The target was a GIY-YIG domain-containing protein from unclassified Cyanobacteriota.

Target sequence: MIFNGSWSPPFRFTGGKDTPERIENWGCKEKAGVYVIRNWDDTKTLYVGKANGTSCDIQQRLKDHLSGIPPAGNRGIRNLVRQGEGFTVRWVESRNPALSEAIAIIQLAPQYNLRCEWKELVDRTSDDDCLAEAARLGLISDQPFRRIAEKIVLSMREQEFAERVKTQPELVRPLWENEQTQPELVRPLWENEQTQPERVLPLWERNAKLDQERNNYRER

Starting minibinder sequence: SLEELFRELERVAPPELAYELSEDIRNYVEELKRRGVSPELARRFGLALARFAISVVREYARRMGRR

The two are predicted to dock like this:
């Protein structure tokens, strides 16, 4: 289950019953973001949609889908409403509803999403931006990037030292004769600038920084 | 593809390190799948992590070799 505390609690909807939690009480009025319509048992995702917040909010989009009245809303959902089906619905606020929707579609594999605009969005969105949005939705962390960087630095430093001992032993002798001397070669650039135990740069910011440094270095 | 990035890692990193990094990245992708992350998102995570590893190796080598 990927619905963590960022998502609303599940709301139940039946088209043919007066319920105490009408859509107006779900807290999604004037909210921009993503909504998920699942079957009553909360075992299948039927539809994922978005609202941009300025002309149509999450509440209005859900009303359109769940009214059962054409032409508004998804045809598959309207058909299920007319058959008397009930639903479990969740929503989440997002500053980037289109990307959040695309990530949710990929994750939840909804049955009735017929439009393919999200595929083009994902294809032209960098892996870093997709991962940042997945992190906002609670799916991943960036801790593995820190672990990978630390392993690379330690391993390559050890191998460089071992090679120096084998081929240039005179360069190693000054090091232990002068305990205050540390070779600049054993400290990677990003370790000196970005290593704080409590702070790790977001994926997109880290990669952009490395790309910029690579480009600047090549132009020397 | 992920395999192409692992081959690039073998070209730029020492052999033991390249192998360990490739295995670590595969394990993280499988861990994401075990936690219920879709295979598509897990795959994109693996690609991003592999690209990051390559760029860290290249940066370290460039700093040491001035290339």
């Amino acid at each position: 289950m990927i619905f963590n505390g960022s998502w609303s609690p599940p709301f139940r909807f039946t088209g043919g019953k007066d319920t105490p939690e009408r859509i107006e009480n779900w807290g999604c009025k004037e909210k921009a973001g993503v909504y998920v319509i699942r079957n009553w048992d909360d075992t299948k995702t039927l539809y994922v949609g978005k609202a941009n917040g300025t002309s149509c909010d999450i509440q209005q989009r859900l009303k359109d889908h769940l009214s059962g009245i054409p032409p508004a809303g998804n045809r598959g959902i309207r058909n299920l409403v007319r058959q008397g089906e009930g639903f479990t619905v969740r929503w989440v606020e997002s500053r980037n509803p289109a990307l959040s929707e695309a990530i949710a579609i990929i994750q939840l594999a909804p049955q009735y999403n017929l439009r393919c605009e999200w595929k083009e969005l994902v294809d032209r969105t960098s892996d870093d931006d997709c991962l940042a949005e997945a992190a906002r939705l609670g799916l991943i962390s960036d801790q593995p990037f820190r672990r990978i960087a630390e392993k690379i630095v330690l391993s390559m430093r050890e191998q460089e030292f071992a090679e120096r001992v084998k081929t240039q032993p005179e360069l190693v002798r000054p090091l232990w004769e002068n305990e205050q001397t540390q070779p600049e070669l054993v400290r990677p650039l990003w370790e000196n600038e970005q290593t704080q135990p409590e702070r790790v740069l977001p994926l997109w910011e880290r990669n952009a920084k490395l790309d910029q440094e690579r480009n600047n270095y090549r132009e020397r | 593809s992920l395999e192409e990035l692992f081959r690039e890692l073998e070209r730029v990193a020492p052999p033991e390190l390249a192998y360990e990094l490739s295995e670590d990245i595969r394990n993280y992708v499988e861990e994401l799948k075990r936690r219920g992350v879709s295979p598509e998102l897990a795959r994109r995570f693996g690609l991003a992590l592999a690209r990051f590893a390559i760029s860290v190796v290249r940066e370290y080598a460039r700093r040491m070799g001035r290339r």

All structures and binding outcomes described here were predicted by computer rather than measured.

The first step combined three binder edits: Val37→Phe, Phe52→Ser and Val56→Phe. Loop residue Val37 had grazed the target's Gln107 and Leu139; in helix 3, Phe52 had touched the target's Phe145 and Ala149, and Val56 its Ile152. The combination was expected to hurt. Both new rings found extra contacts, but Ser52 hardly reached the target, suggesting that they could not compensate for the missing ring.

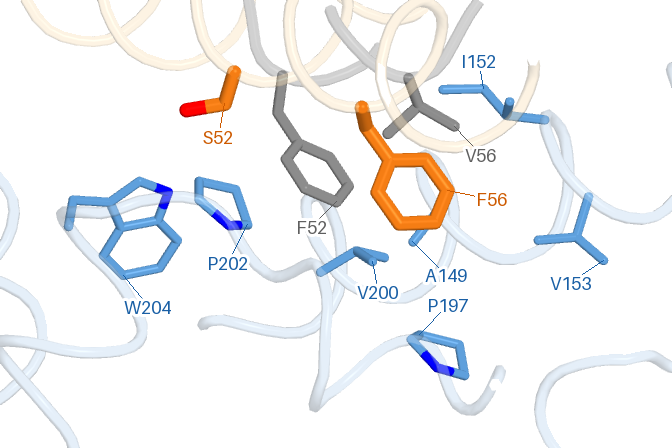
Val56→Phe and Phe52→Ser, with old side chains gray, new ones orange, and target residues including Ala149, Ile152 and Val153 blue. The close-ups each come from a single predicted structure, whose polar contacts are dashed; the text counts only contacts that most of the models share.

Again from the starting design, Phe45→Lys replaced a helix 3 ring lying against the target's Leu131, Ile140 and Pro144. This was expected to hurt badly. No reliable bound arrangement emerged, probably because burying a charge among nonpolar side chains is costly.

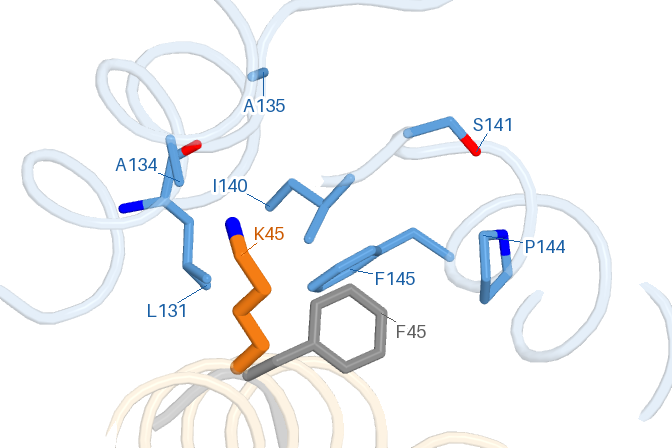
Phe45→Lys, overlaid on the earlier pose beside target Leu131, Ile140 and Pro144.

Arg67→Phe changed the binder's terminal residue, which had no stable contact with the target. Predicted binding stayed about the same. The phenylalanine found no lasting partner either, as would suit a position outside the interface.

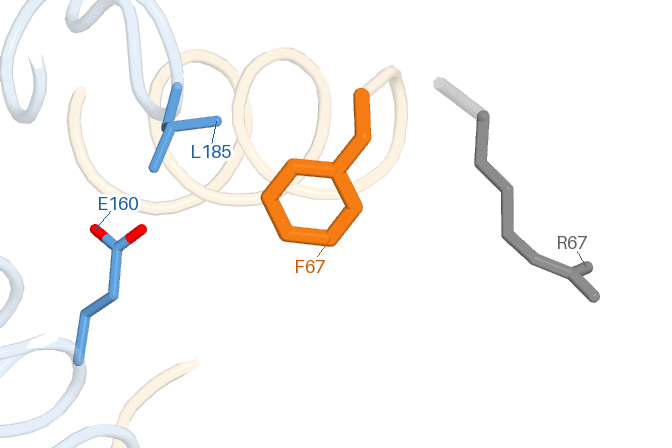
Arg67→Phe near target Glu160 and Leu185, with the old binder overlaid on the new pose.

Next came Leu17→Val, Phe45→Leu and Met64→Arg. In helix 2, Leu17 had touched the target's Lys151, Ile152, Ser155 and Met156; Phe45 had covered the patch around target Leu131, and Met64 had brushed target Leu185. The step was expected to make little difference. Val17 kept target Ser155 and Met156, Leu45 kept target Leu131 and Ile140, and Arg64 only grazed target Glu160. Position 45 apparently tolerated another hydrophobic side chain, at least in this company.

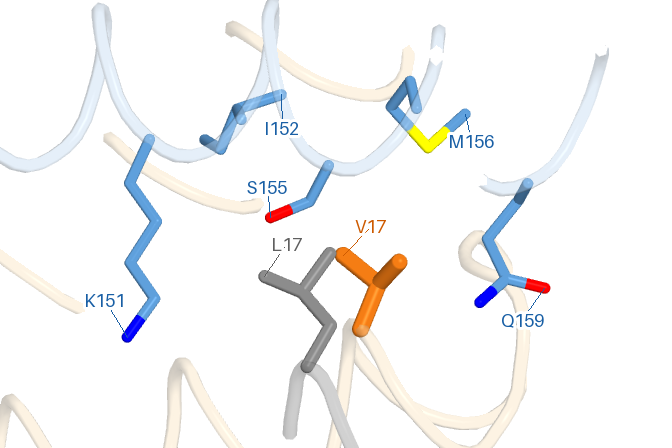
Leu17→Val beside target Ile152, Ser155, Met156 and Gln159.

Still on the starting design, Phe52→Val shortened the side chain that met the target's Phe145 and Ala149. The edit was expected to hurt. Valine held on to the former but lost the latter, so it was probably too small to span this hydrophobic surface.

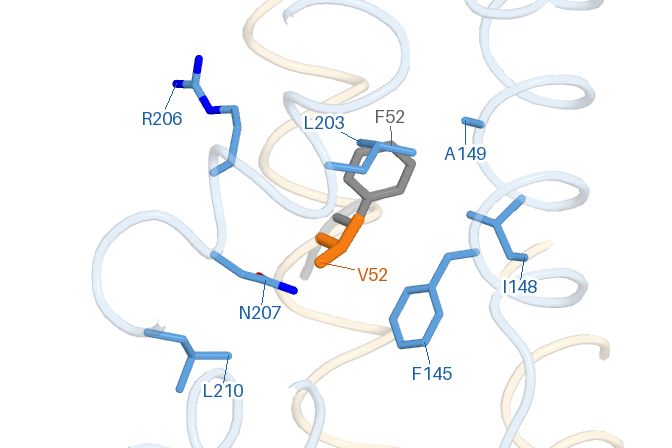
Phe52→Val beside target Phe145, Ile148 and Ala149.

Arg35→Lys, Phe52→Leu and Arg62→Gly followed. Arg35, in helix 2, had hydrogen-bonded to the backbone of target Leu139, Phe52 had spanned target Phe145 and Ala149, and Arg62 had lacked a regular partner. Together the edits were expected to hurt. Lys35 lost the hydrogen bond, Gly62 stayed unengaged, and Leu52, like valine, missed target Ala149. Either loss could have contributed, as could glycine's tendency to loosen helices.

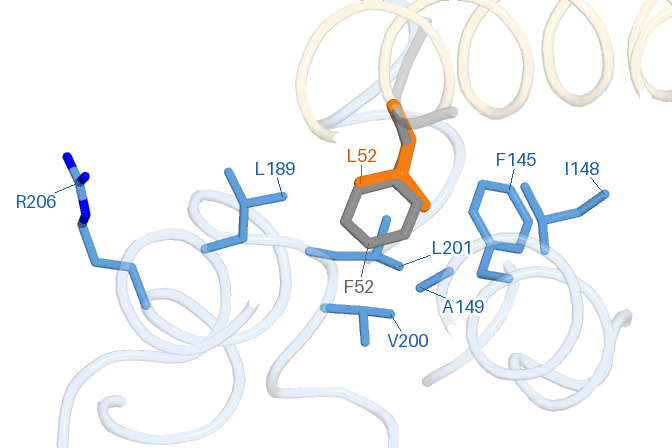
Phe52→Leu with target Phe145, Ile148 and Ala149.

The next step joined Leu17→Arg, Leu41→Val and Ala48→Leu. Leu17 had rested on the target helix around Ile152; in helix 3, Leu41 had touched target Ile103 and Ile106, and Ala48 target Asp127 and Leu131. These edits were expected to hurt severely. The binder could not be placed with confidence, so the misplaced charge, lost packing or crowding that might have explained it could not be told apart.

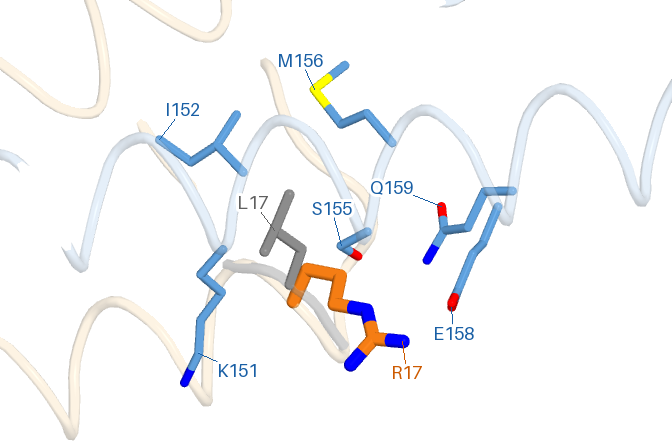
Leu17→Arg, overlaid on the earlier pose beside target Lys151, Ile152 and Met156.

Leu17→Val and Met64→Arg then returned with Phe52→Ser, altering residues that had lain by the target's Ile152, Leu185 and Phe145, respectively. This set was expected to hurt greatly, and it gave no dependable complex. Because the first two edits had been tolerated earlier, suspicion fell on losing the ring at position 52.

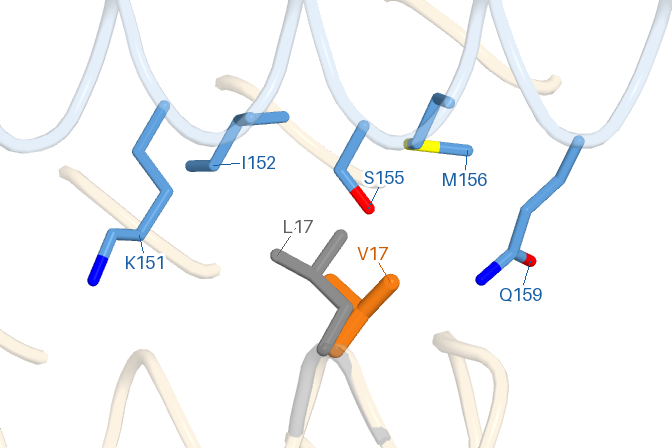
Leu17→Val, overlaid on the earlier pose near target Ile152, Ser155 and Met156.

Arg62→Pro altered a helix 3 residue with no persistent target contact. It was expected neither to help nor to hurt. Proline also stayed out of contact, though the binder shifted. Proline usually disrupts helices, but a disturbance so near the chain's end may have mattered little.

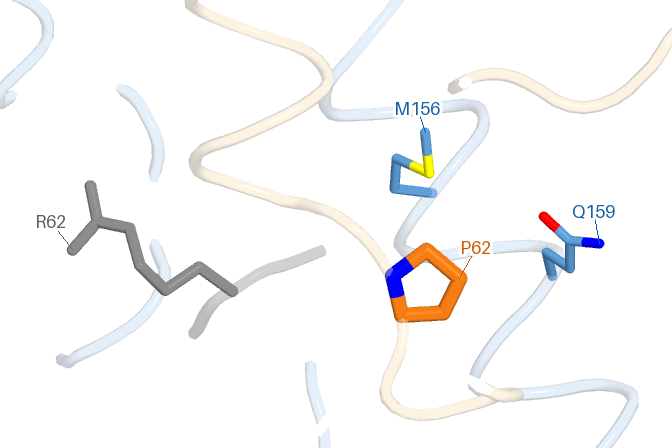
Arg62→Pro with target Met156 and Gln159, the old binder overlaid on the new pose.

Phe52→Gln, Val56→Trp and Arg62→Tyr came together. Phe52 had contacted target Phe145 and Ala149, Val56 had met target Ile152, and Arg62 had been free. The trio was expected to hurt substantially. No trustworthy pose was available to explain why, although polar glutamine plausibly suited the hydrophobic surface poorly, and tryptophan may have crowded it.

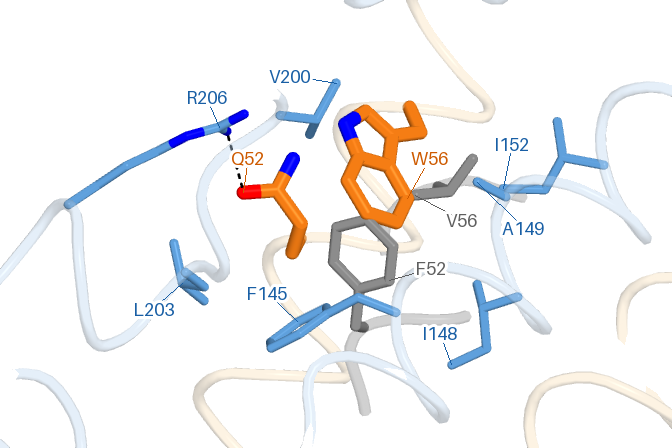
Val56→Trp and Phe52→Gln beside target Phe145, Ala149 and Ile152.

Another step made Leu17→Tyr, Arg35→Asp and Leu49→Tyr. Leu17 had lain against target Ile152 and its neighbors, Arg35 had bonded to target Leu139, and Leu49, in helix 3, had nestled against target Pro144, Phe145 and Ile148. The changes were expected to hurt a great deal. The binder's placement became uncertain; perhaps tyrosines did not fit where leucines had, but no single edit could be blamed.

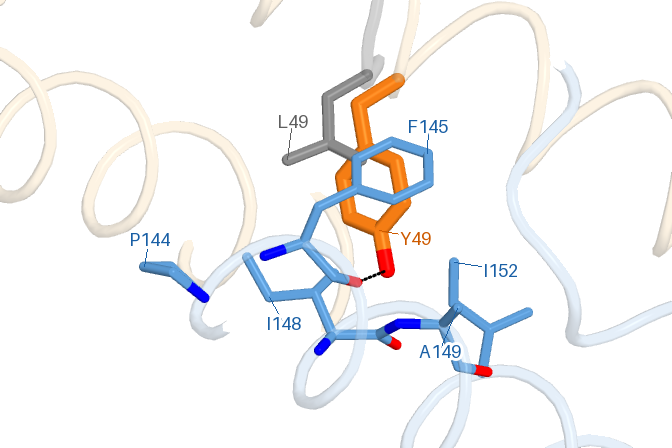
Leu49→Tyr among target Pro144, Phe145 and Ile148.

The starting sequence, still the best design so far, next received Arg44→Lys, Tyr60→Ile and Met64→Arg, all in helix 3. Arg44 had formed a salt bridge with target Asp127 and hydrogen bonds to the backbone of target Val122 and Thr125. Tyr60 had touched target Met156, and Met64 had skimmed target Leu185. The step was expected to help greatly, and all three edits were carried forward.

Lys44 preserved arginine's polar interactions and added packing against target Val122 and Cys130. Ile60 reached the target's Ile152, Val153, Met156 and Leu185, while Arg64 formed a salt bridge with target Glu160. Broader hydrophobic packing and the new charge pair plausibly both mattered, though none of the edits was tested alone.

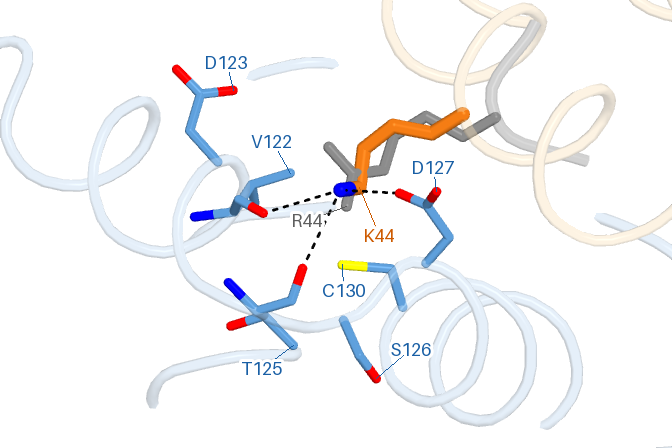
Arg44→Lys beside target Val122, Thr125, Asp127 and Cys130.

On this new background, Lys44→Phe removed the charged group that engaged the target's Asp127 and nearby backbone. It was expected to hurt sharply. The ring touched only target Val122, and the binder's Gly36 and Ser38 lost their backbone hydrogen bonds to target Gln107. The site appeared to need a positively charged hydrogen-bond donor.

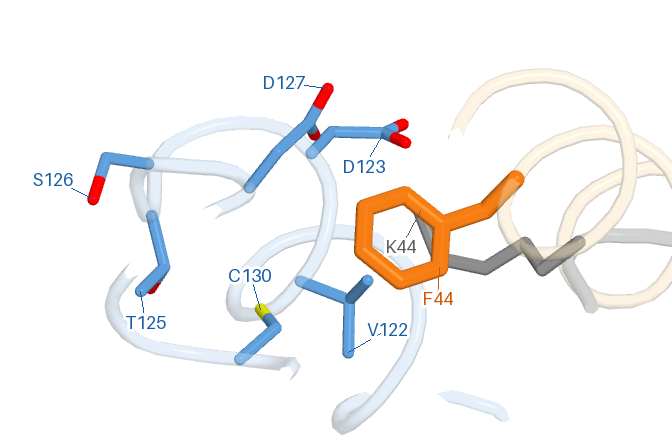
Lys44→Phe with target Val122, Thr125 and Asp127.

Tyr28→Phe took the hydroxyl off a helix 2 ring that leaned on target Pro144. This edit was expected to hurt badly. The ring kept its contact, while the binder's Val37 and Phe45 lost theirs with target Leu139. These modest changes did not readily explain so large an effect.

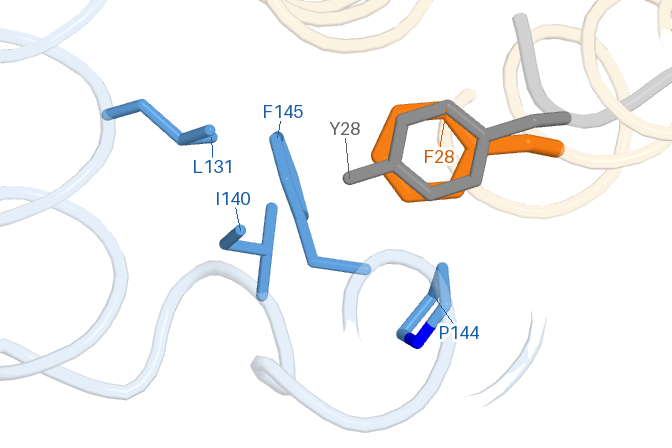
Tyr28→Phe near target Ile140, Pro144 and Phe145.

Leu21→Ser put a small polar residue in helix 2, where leucine had touched the target's Ile148 and Ile152. It was expected to help, and it joined the best design so far. Serine scarcely reached either residue, but the binder shifted, bringing its Glu20 against target Lys151, its Ile25 against target Ile148 and its Leu32 against target Ile140. Removing bulk may have let the helix settle more favorably.

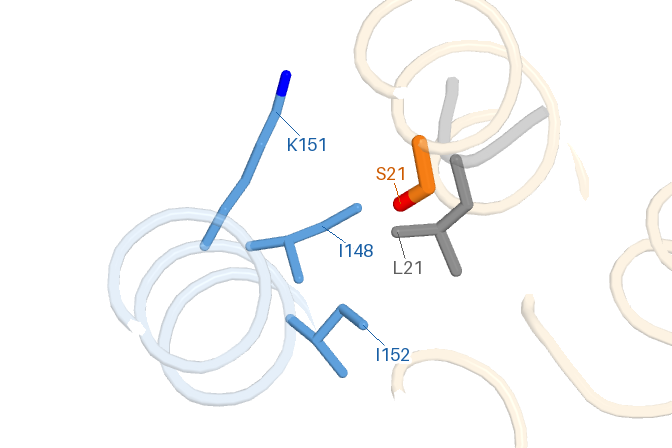
Leu21→Ser facing target Ile148, Lys151 and Ile152.

With Ser21 in place, the next step made Ile25→Val, Tyr28→Met and Val37→Phe. Ile25 had touched target Ile148, Tyr28 had met target Pro144, and Val37 had brushed target Gln107 and Leu139. Jointly they were expected to hurt severely. Met28 kept its partner and Phe37 lay against target Gln107 and Ile140, but Val25 nearly lost contact, and the binder's Glu20 lost its salt bridge to target Lys151. The edits may have unseated helix 2.

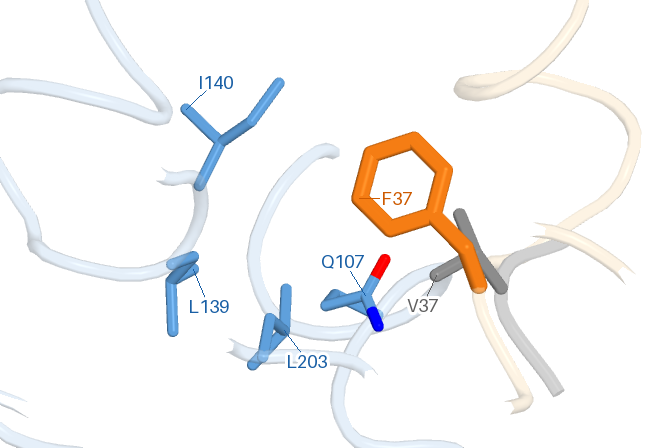
Val37→Phe near target Gln107, Leu139 and Ile140, with the old binder overlaid on the new pose.

Leu41→Val trimmed the side chain resting on the target's Ile103 and Ile106. It was expected to hurt greatly. Valine reached only target Ile106, and the binder shifted, separating its Glu20 from target Lys151. Leucine's extra length probably helped anchor this end of the interface.

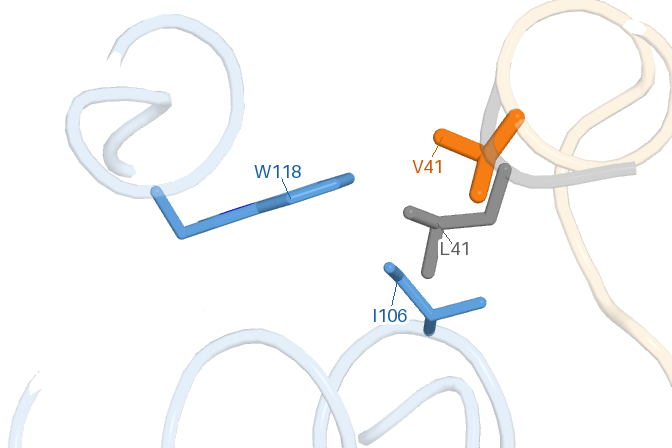
Leu41→Val near target Ile106 and Trp118, with the old binder overlaid on the new pose.

The best design overall carried Leu21→Ser, Arg44→Lys, Tyr60→Ile and Met64→Arg. Its interface was modelled with confidence, and its predicted binding was far better than that of the start.

Final sequence: SLEELFRELERVAPPELAYESSEDIRNYVEELKRRGVSPELARKFGLALARFAISVVREIARRRGRR

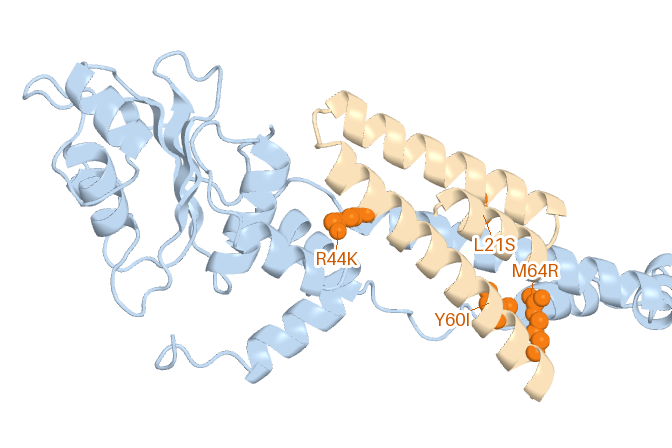
The whole final complex, with the target pale blue, the binder pale orange and side chains that differ from the start as orange spheres.

The predictions favored a hydrophobic face on binder helix 3: leucine at 41 against target Ile103 and Ile106, a nonpolar residue at 45, and phenylalanine at 52 across target Phe145 and Ala149. The best design continued that face with Leu49, Val56, Val57 and Ile60, covering the target helix from Pro144 to Met156. Around it lay complementary charges: lysine or arginine at 44 for target Asp127, Arg64 for target Glu160, and Glu20 and Asp24 for target Lys151. The gain from Lys44, Ile60 and Arg64 was seen only as a set.

On binder helix 2, the predictions preferred small serine to leucine at 21, and tyrosine to phenylalanine at 28. Positions 62 and 67 offered little. The predictions argued against burying a charge at 45, replacing the charge at 44 with a ring, shortening Leu41, or exchanging Phe52 for a smaller or polar side chain.